Substitutions in a nanobody designed against dihydropteroate synthase

The target was dihydropteroate synthase from Thermoanaerobacteraceae: MKSEILKIDNLSEAKNELKKLNIEDVSVAIMASKAVFCVIKLKDVHPAAANIIKQEMLALGGEAAVERGCINMSIEKSQVVIMGTLKQYLKLLSKLKMQSGYFGLDIVIKEISEKIEPLLN

The starting nanobody, numbered sequentially rather than by an antibody scheme, was: EVQLVESGGGLVQPGGSLRLSCAASGFRIDLYLISWVRQAPGKGLEWIGRITIAGRTYYNPSLKSLVTISRDNSKNTLYLQMNSLRAEDTATYYCARQDLYDLIPGNGFDIWGQGTTVTVSS

The two are predicted to dock like this:
């Protein structure tokens, strides 16, 4: 038995690797977005939005790091480091849209979308 | 109520131009992917193109020189500009919404408009 580390930077590369396993196209489509990992840093995020991003990403099995003062609202803005798979980001965007009118979450949605949309190619 | 309404269809001469509109209500058009799709009489659906949340446009390669998609967020409206129209462009034109997640195969459009009919004829 041998192993290697794969560098998979986008959805097309993920699909190409999975197709080598002689897997049905529908199964490849379901799995491929789980093979693309991305870390996104956001700056100047409202602390309520930062808390929402963290809560939603944790529920999806991903992660987000926020600055210490977010929980008690002792800071006006936070950096946020989001960590997860392409699939988790896509689900995060769907979740955030439900709250898009609050705390600049519409801007967060657009920033995340700008970073991950090229990865869908 | 979540709704897409197309307008701007009609009769146009070959070689002419036409701009179609797709007005959204009940949701913000800039938070979803919106596609233009057409159906010629007796034919299947043909995807024309889409605009993404970030404002990127993607087109059917066979149509990309003839069409332009744009979005006016202040009017919550999507546009399809068509140029150099030919008889084969006669179709009902629809706009359709999907989430970015729905680009993963297996999902389709969740909201369709009623369509607007374009007839290209002398």
């Amino acid at each position: 038995m041998k192993s290697e580390i794969l560098k998979i930077d986008n959805l097309s590369e993920a699909k190409n690797e999975l197709k080598k396993l002689n897997i049905e196209d529908v199964s490849v489509a379901i799995m491929a977005s789980k093979a693309v990992f991305c870390v996104i840093k956001l700056k100047d995020v409202h602390p309520a939005a930062a808390n929402i991003i963290k809560q939603e990403m944790l529920a999806l099995g991903g992660e987000a790091a926020v600055e210490r003062g977010c929980i008690n609202m002792s800071i006006e803005k936070s950096q946020v480091v989001i960590m997860g798979t392409l699939k988790q980001y896509l689900k995060l965007l769907s979740k955030l849209k439900m709250q898009s009118g609050y705390f600049g979450l519409d801007i967060v949605i657009k920033e995340i979308s700008e970073k991950i949309e090229p990865l869908l190619n | 109520e979540v709704q897409l309404v197309e307008s701007g269809g009609g009769l146009v001469q070959p070689g002419g131009s036409l701009r179609l509109s797709c007005a959204a209500s009940g949701f913000r058009i800039d938070l979803y992917l919106i596609s233009w799709v057409r159906q010629a009489p007796g034919k299947g659906l043909e995807w024309i193109g889409r605009i993404t949340i970030a404002g990127r446009t993607y087109y059917n390669p066979s149509l990309k020189s003839l069409v332009t998609i744009s979005r006016d967020n202040s009017k919550n409206t999507l546009y399809l500009q068509m140029n150099s129209l030919r008889a084969e462009d006669t179709a009902t034109y629809y706009c359709a919404r999907q989430d970015l997640y729905d680009l993963i195969p297996g999902n389709g459009f969740d909201i369709w408009g009623q369509g607007t009919t374009v007839t290209v004829s002398s």

Every structure and every effect on binding described here was computed, not measured.

The first design changed I to P at binder position 53, in CDR2, and in terms of predicted binding it was a large step backward from the starting reference. I53 had rested against target K110 and S113 while its backbone formed a hydrogen bond with target E117. The proline variant could not be placed reliably on the target, so its contacts were unknown. Proline has no amide hydrogen to donate and restricts the backbone, and either property may have disturbed the loop's hold on E117. The starting design remained the reference.

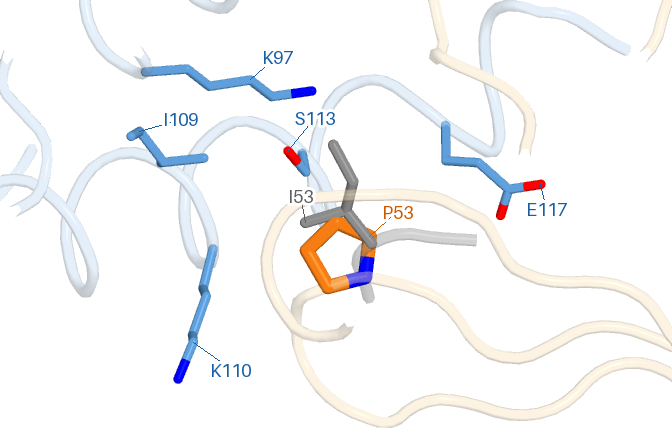
I to P at position 53 near target K110, S113 and E117, with the old side chain in gray, the new one in orange and target residues in blue. Here and below, any dashes link polar atoms that lie close in one sampled model; only those that persist from model to model count as bonds in the text.

Substituting L to D at position 103, in CDR3, probably impaired binding, according to the prediction. The leucine had only grazed target L120, whereas the aspartate formed a salt bridge with target K87. The binder also settled differently: its L31, Y101 and P105 gained contacts, but R56 lost a hydrogen bond to the backbone of target E114, L100 left target E117, and I104 left target L90. The new charge pair apparently did not pay for this rearrangement, and the substitution was dropped.

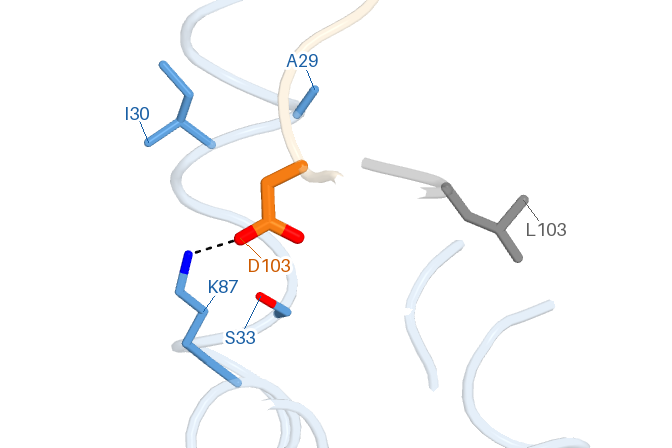
L to D at position 103, with the old binder laid onto the new pose, near target A29, I30, S33 and K87.

Predicted affinity for the design with L to V at position 100, in CDR3, stayed about the same. The leucine had reached target L90, I116, E117 and L120, while the shorter valine lay against target S94 instead. Binder Y101 gave up target K91 and took over the contacts with E117 and L120. Binder D99 added a backbone hydrogen bond to target K97, and I104 lost target L90. Neighboring residues thus seemed to compensate for the smaller side chain. The reference kept its leucine.

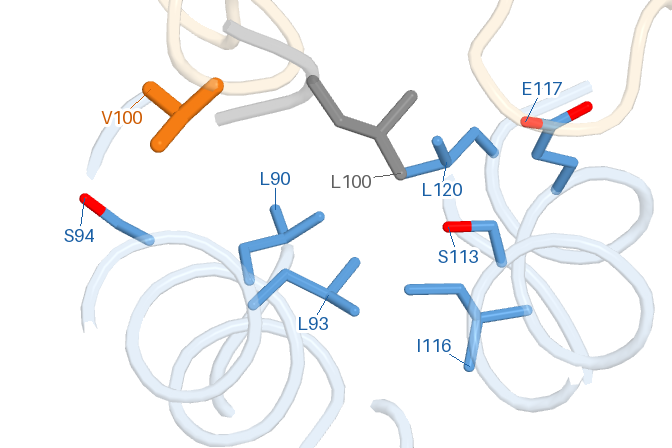
L to V at position 100, shown with target L90, S94, I116, E117 and L120.

With P to Y introduced at position 105, also in CDR3, the computed affinity of the binder for the target rose. The proline had touched target A29. The tyrosine lay against target I30 and formed a hydrogen bond with target S33. Elsewhere, binder L31 gained target I109 and binder L100 lost target E117. Reaching the nonpolar side chain of I30 may have helped, although this could not be separated from the hydrogen bond or from the release of proline's backbone constraint. This design became the reference.

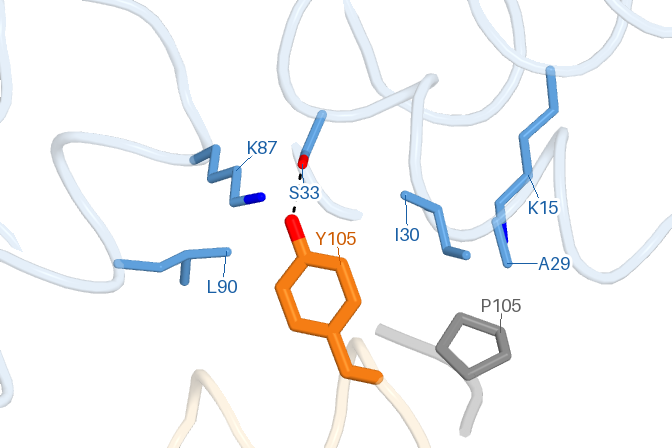
P to Y at position 105, shown with target A29, I30, S33 and K87.

In terms of modelled binding, Y to W at position 32, in CDR1, was an improvement over the reference. Both rings leaned on target K97, and no contact changed elsewhere, so the contacts alone did not explain the gain. One possibility is that the broader indole covered more of the lysine's hydrocarbon stem or interacted better with its positive charge. W32 was carried forward alongside Y105.

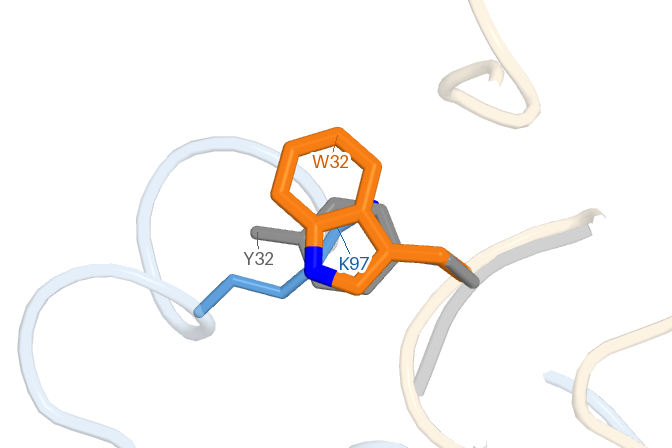
Y to W at position 32, beside target K97.

The next design combined L to R at position 31, in CDR1, with R to L at position 56, in CDR2, and the pair was predicted to impair binding severely. L31 had made a backbone hydrogen bond to target K97 and nestled among target K97, I109 and K110. R31 still touched K97 and I109, and it formed hydrogen bonds to the target backbone at K97 and Q99. R56 had formed salt bridges with target E114 and E117 and lain against P118, whereas L56 merely brushed E117. Binder R28 and D30 also lost close contact with target D106 and K110, respectively. Removing a positive charge from beside the glutamates was a plausible cost, but this design alone could not apportion the loss. Neither substitution was kept.

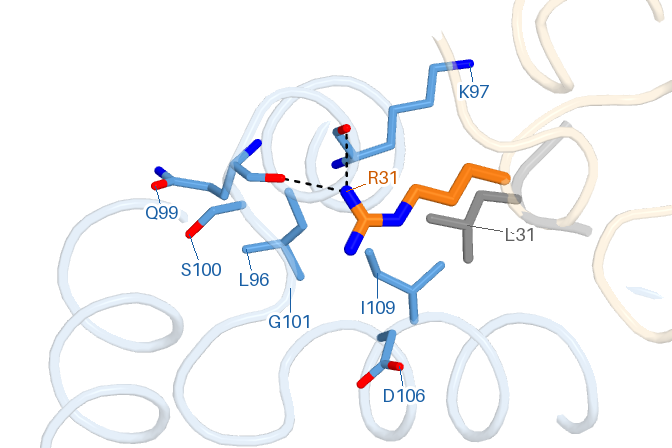
L to R at position 31 in the paired design, shown with target K97, Q99, D106 and I109.

Predicted affinity for the I to L variant at position 53 went down. The leucine preserved the backbone hydrogen bond to target E117 and the contact with target S113, but it no longer touched target K110. The two side chains are equal in size and differ in where they branch, so the site appeared to select for the shape of isoleucine as well as its nonpolar character. I53 stayed in the reference.

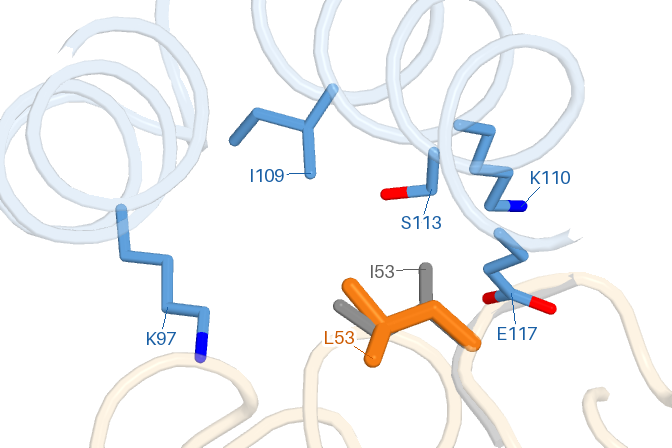
I to L at position 53, shown with target K110, S113 and E117.

With L to R introduced alone at position 31, the expected affinity fell. The arginine again bonded to the target backbone at K97 and Q99 and touched K97 and I109, and this time it added a salt bridge with target D106. It lacked the leucine's contact with target K110, however, and binder R28 and D30 again fitted less closely against D106 and K110. The new polar bonds seemed to come at the expense of the rest of CDR1. The loss was smaller than in the paired design, which suggested that R to L at position 56 had done harm of its own. L31 was retained.

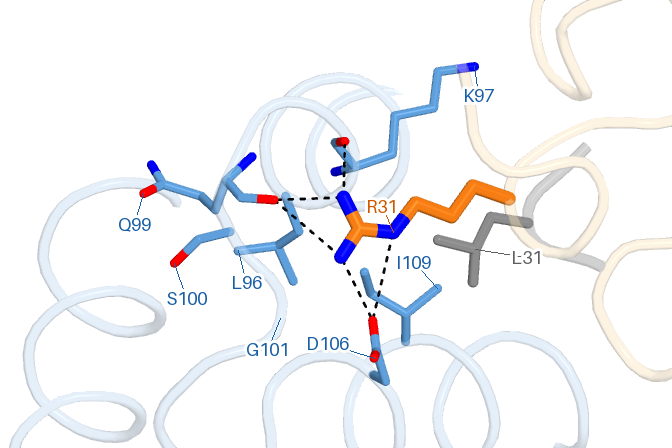
L to R at position 31 as a single substitution, shown with target K97, Q99, D106 and I109.

For predicted binding, T to N at position 52, in CDR2, was a step backward from the reference. The threonine had both touched target E117 and formed a hydrogen bond with it. The asparagine still bonded to E117, and binder Y58 now did too, but the backbones of binder I53 and A54 lost their hydrogen bonds to that glutamate, and R56 lost its salt bridge with target E114. Threonine probably allowed the loop to wrap around E117 in a way that side-chain bonds could not replace. The reference was unchanged.

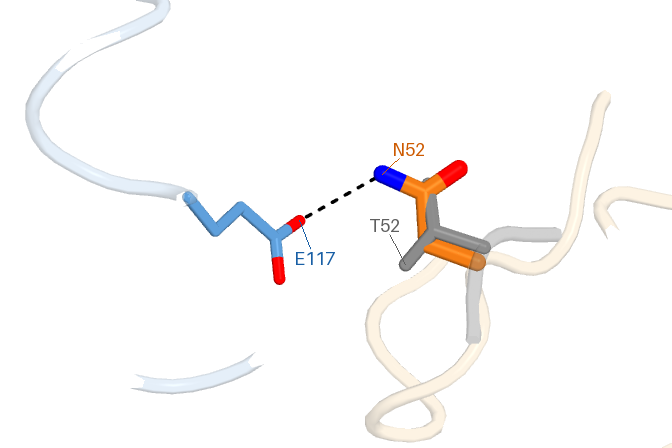
T to N at position 52, beside target E117.

Changing A to H at position 54, in the same loop, probably impaired binding, and the computed loss was large. The alanine had offered a backbone hydrogen bond to target E117. The histidine instead bonded to the backbone of target K110 and pressed against target S113 and E114. Meanwhile binder T52 lost its hold on E117, and the backbone bond from I53 disappeared as well. The bulky ring seemed to have pried the loop away from the glutamate, so that its own new contacts counted for little. A54 was kept.

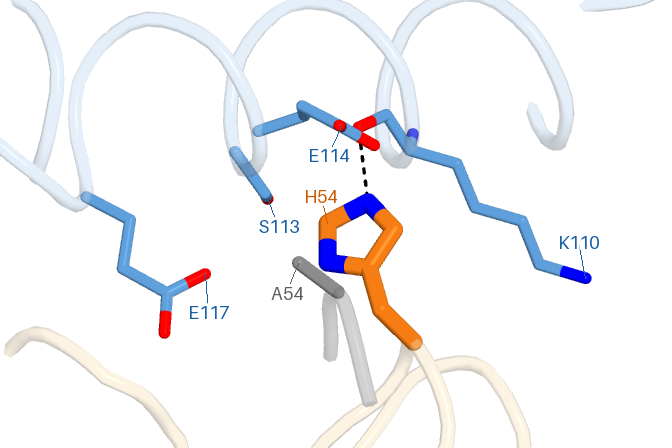
A to H at position 54, shown with target K110, S113, E114 and E117.

Predicted affinity for the design with D to T at position 99, in CDR3, declined. The aspartate had formed a hydrogen bond with target S94 and a salt bridge with target K97, while the threonine made only glancing contact with either. Binder L100 gained target I116, and Y105 lost target K87. A neutral hydroxyl cannot complement a lysine's charge as a carboxylate does, which likely contributed to the loss. The substitution was not adopted.

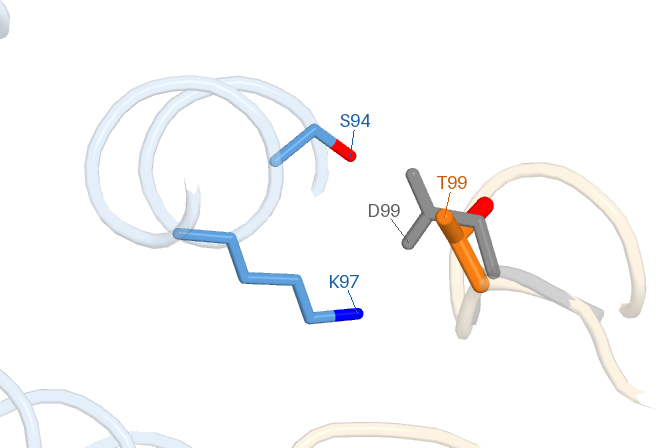
D to T at position 99, shown with target S94 and K97.

With D to G introduced at the same position, the modelled affinity fell sharply. The bonds to target S94 and K97 were again absent, leaving only a faint contact with K97, and binder L100 and Y105 shifted their contacts as they had with threonine. The contacts did little to explain why glycine fared so much worse, though an empty space or a more flexible loop could have added to the cost. Both results pointed to the value of the carboxylate, and D99 stayed.

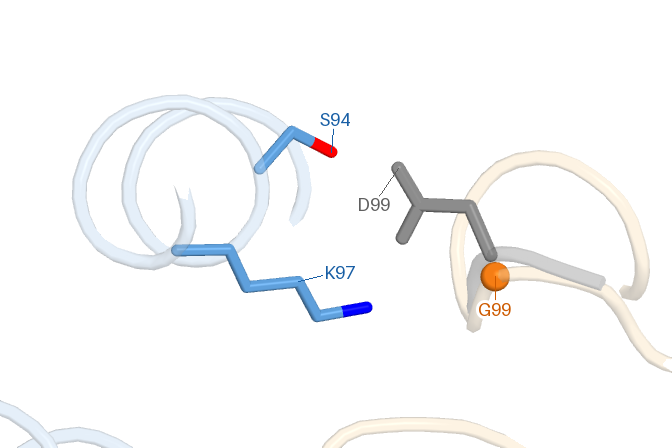
D to G at position 99, shown with target S94 and K97.

In terms of predicted binding, L to N at position 31, in CDR1, together with Y to H at position 101, in CDR3, was a major step backward. In the reference, L31 had sat among target K97, I109 and K110, and Y101 had lain across target L90 and K91. No trustworthy arrangement of the new complex emerged. Both substitutions made a contacting side chain more polar, which may have suited these surfaces poorly, but neither could be blamed individually. Both were discarded.

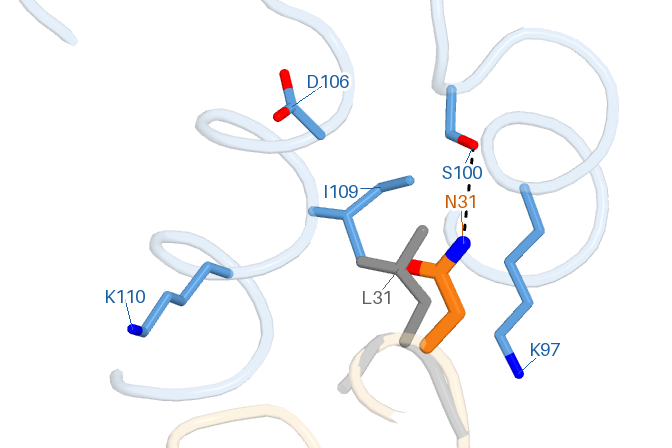
L to N at position 31, shown with target K97, D106, I109 and K110.

Two CDR3 substitutions, I to V at position 104 and Y to V at position 105, were together predicted to improve binding. V104 touched target L11, L90 and L120, just as the isoleucine had. V105 kept the tyrosine's contact with target I30 but gave up target K87 and the hydrogen bond to target S33. Binder Y101 picked up K87, and L31 lost target K110. Compact, branched side chains may have fitted this nonpolar surface more easily, though the gain could not be assigned to either valine. The bond to S33 was evidently dispensable in this setting. This design became the reference.

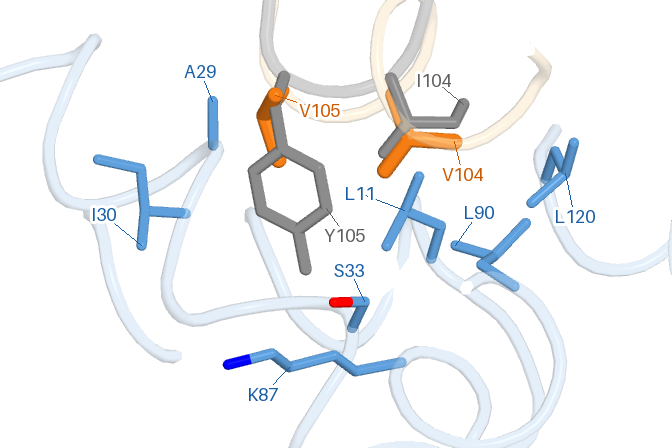
I to V at position 104 and Y to V at position 105, shown with target L11, I30, S33, K87, L90 and L120.

Predicted affinity for the design combining R to V at position 56, in CDR2, with V to W at position 105, in CDR3, went down. The arginine had formed salt bridges with target E114 and E117, bonded to the backbone of E114 and touched target P118, whereas V56 had no lasting contact with the target. W105 kept target I30 and added target K87, which binder Y101 lost. Binder L31 exchanged close contact with target K97 for K110, and L100 gained target I116. Losing the arginine was a plausible cause, in line with the earlier leucine at that position, but neither substitution was tested alone. Neither was carried forward.

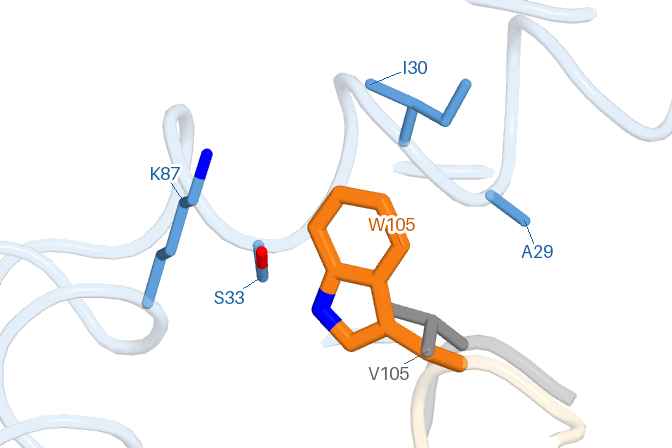
V to W at position 105, shown with target A29, I30, S33 and K87.

The best design overall was predicted to bind far better than the starting nanobody, and its interface was modelled with confidence. Its net substitutions were Y to W at position 32, I to V at position 104 and P to V at position 105.

Its sequence was: EVQLVESGGGLVQPGGSLRLSCAASGFRIDLWLISWVRQAPGKGLEWIGRITIAGRTYYNPSLKSLVTISRDNSKNTLYLQMNSLRAEDTATYYCARQDLYDLVVGNGFDIWGQGTTVTVSS

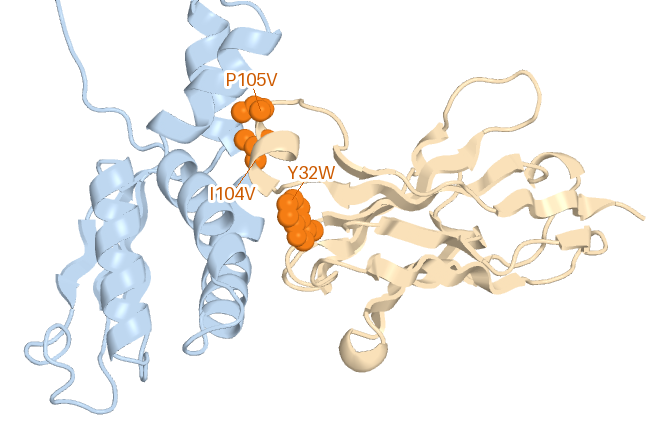
The whole final complex, with the target in pale blue, the binder in pale orange and the side chains that differ from the start as orange spheres.

The predictions favored a binder that held on to target E117 and K97 and covered a nonpolar patch. At E117, they favored a closely fitting CDR2, with threonine at binder position 52, isoleucine at 53 and a small alanine at 54, so that both side chain and backbone could form hydrogen bonds with the glutamate. A positive arginine at 56 appeared to complement target E114 and E117. Around target K97, they favored a negative aspartate at binder position 99, a broad aromatic ring at 32 and a nonpolar leucine at 31. Binder R28 and D30 paired with target D106 and K110 but were never varied.

Over target L11, I30, L90 and L120, the predictions favored a largely nonpolar CDR3, with valines at 104 and 105 as the best pair tried, either leucine or valine tolerated at 100, and tyrosine retained at 101. They disfavored proline or leucine at 53, asparagine at 52, a bulky histidine at 54, arginine at 31, aspartate at 103 and removal of the charge at 99 or, less certainly, at 56. Throughout, a new hydrogen bond or salt bridge was a poor trade when it loosened the contacts that other residues already made.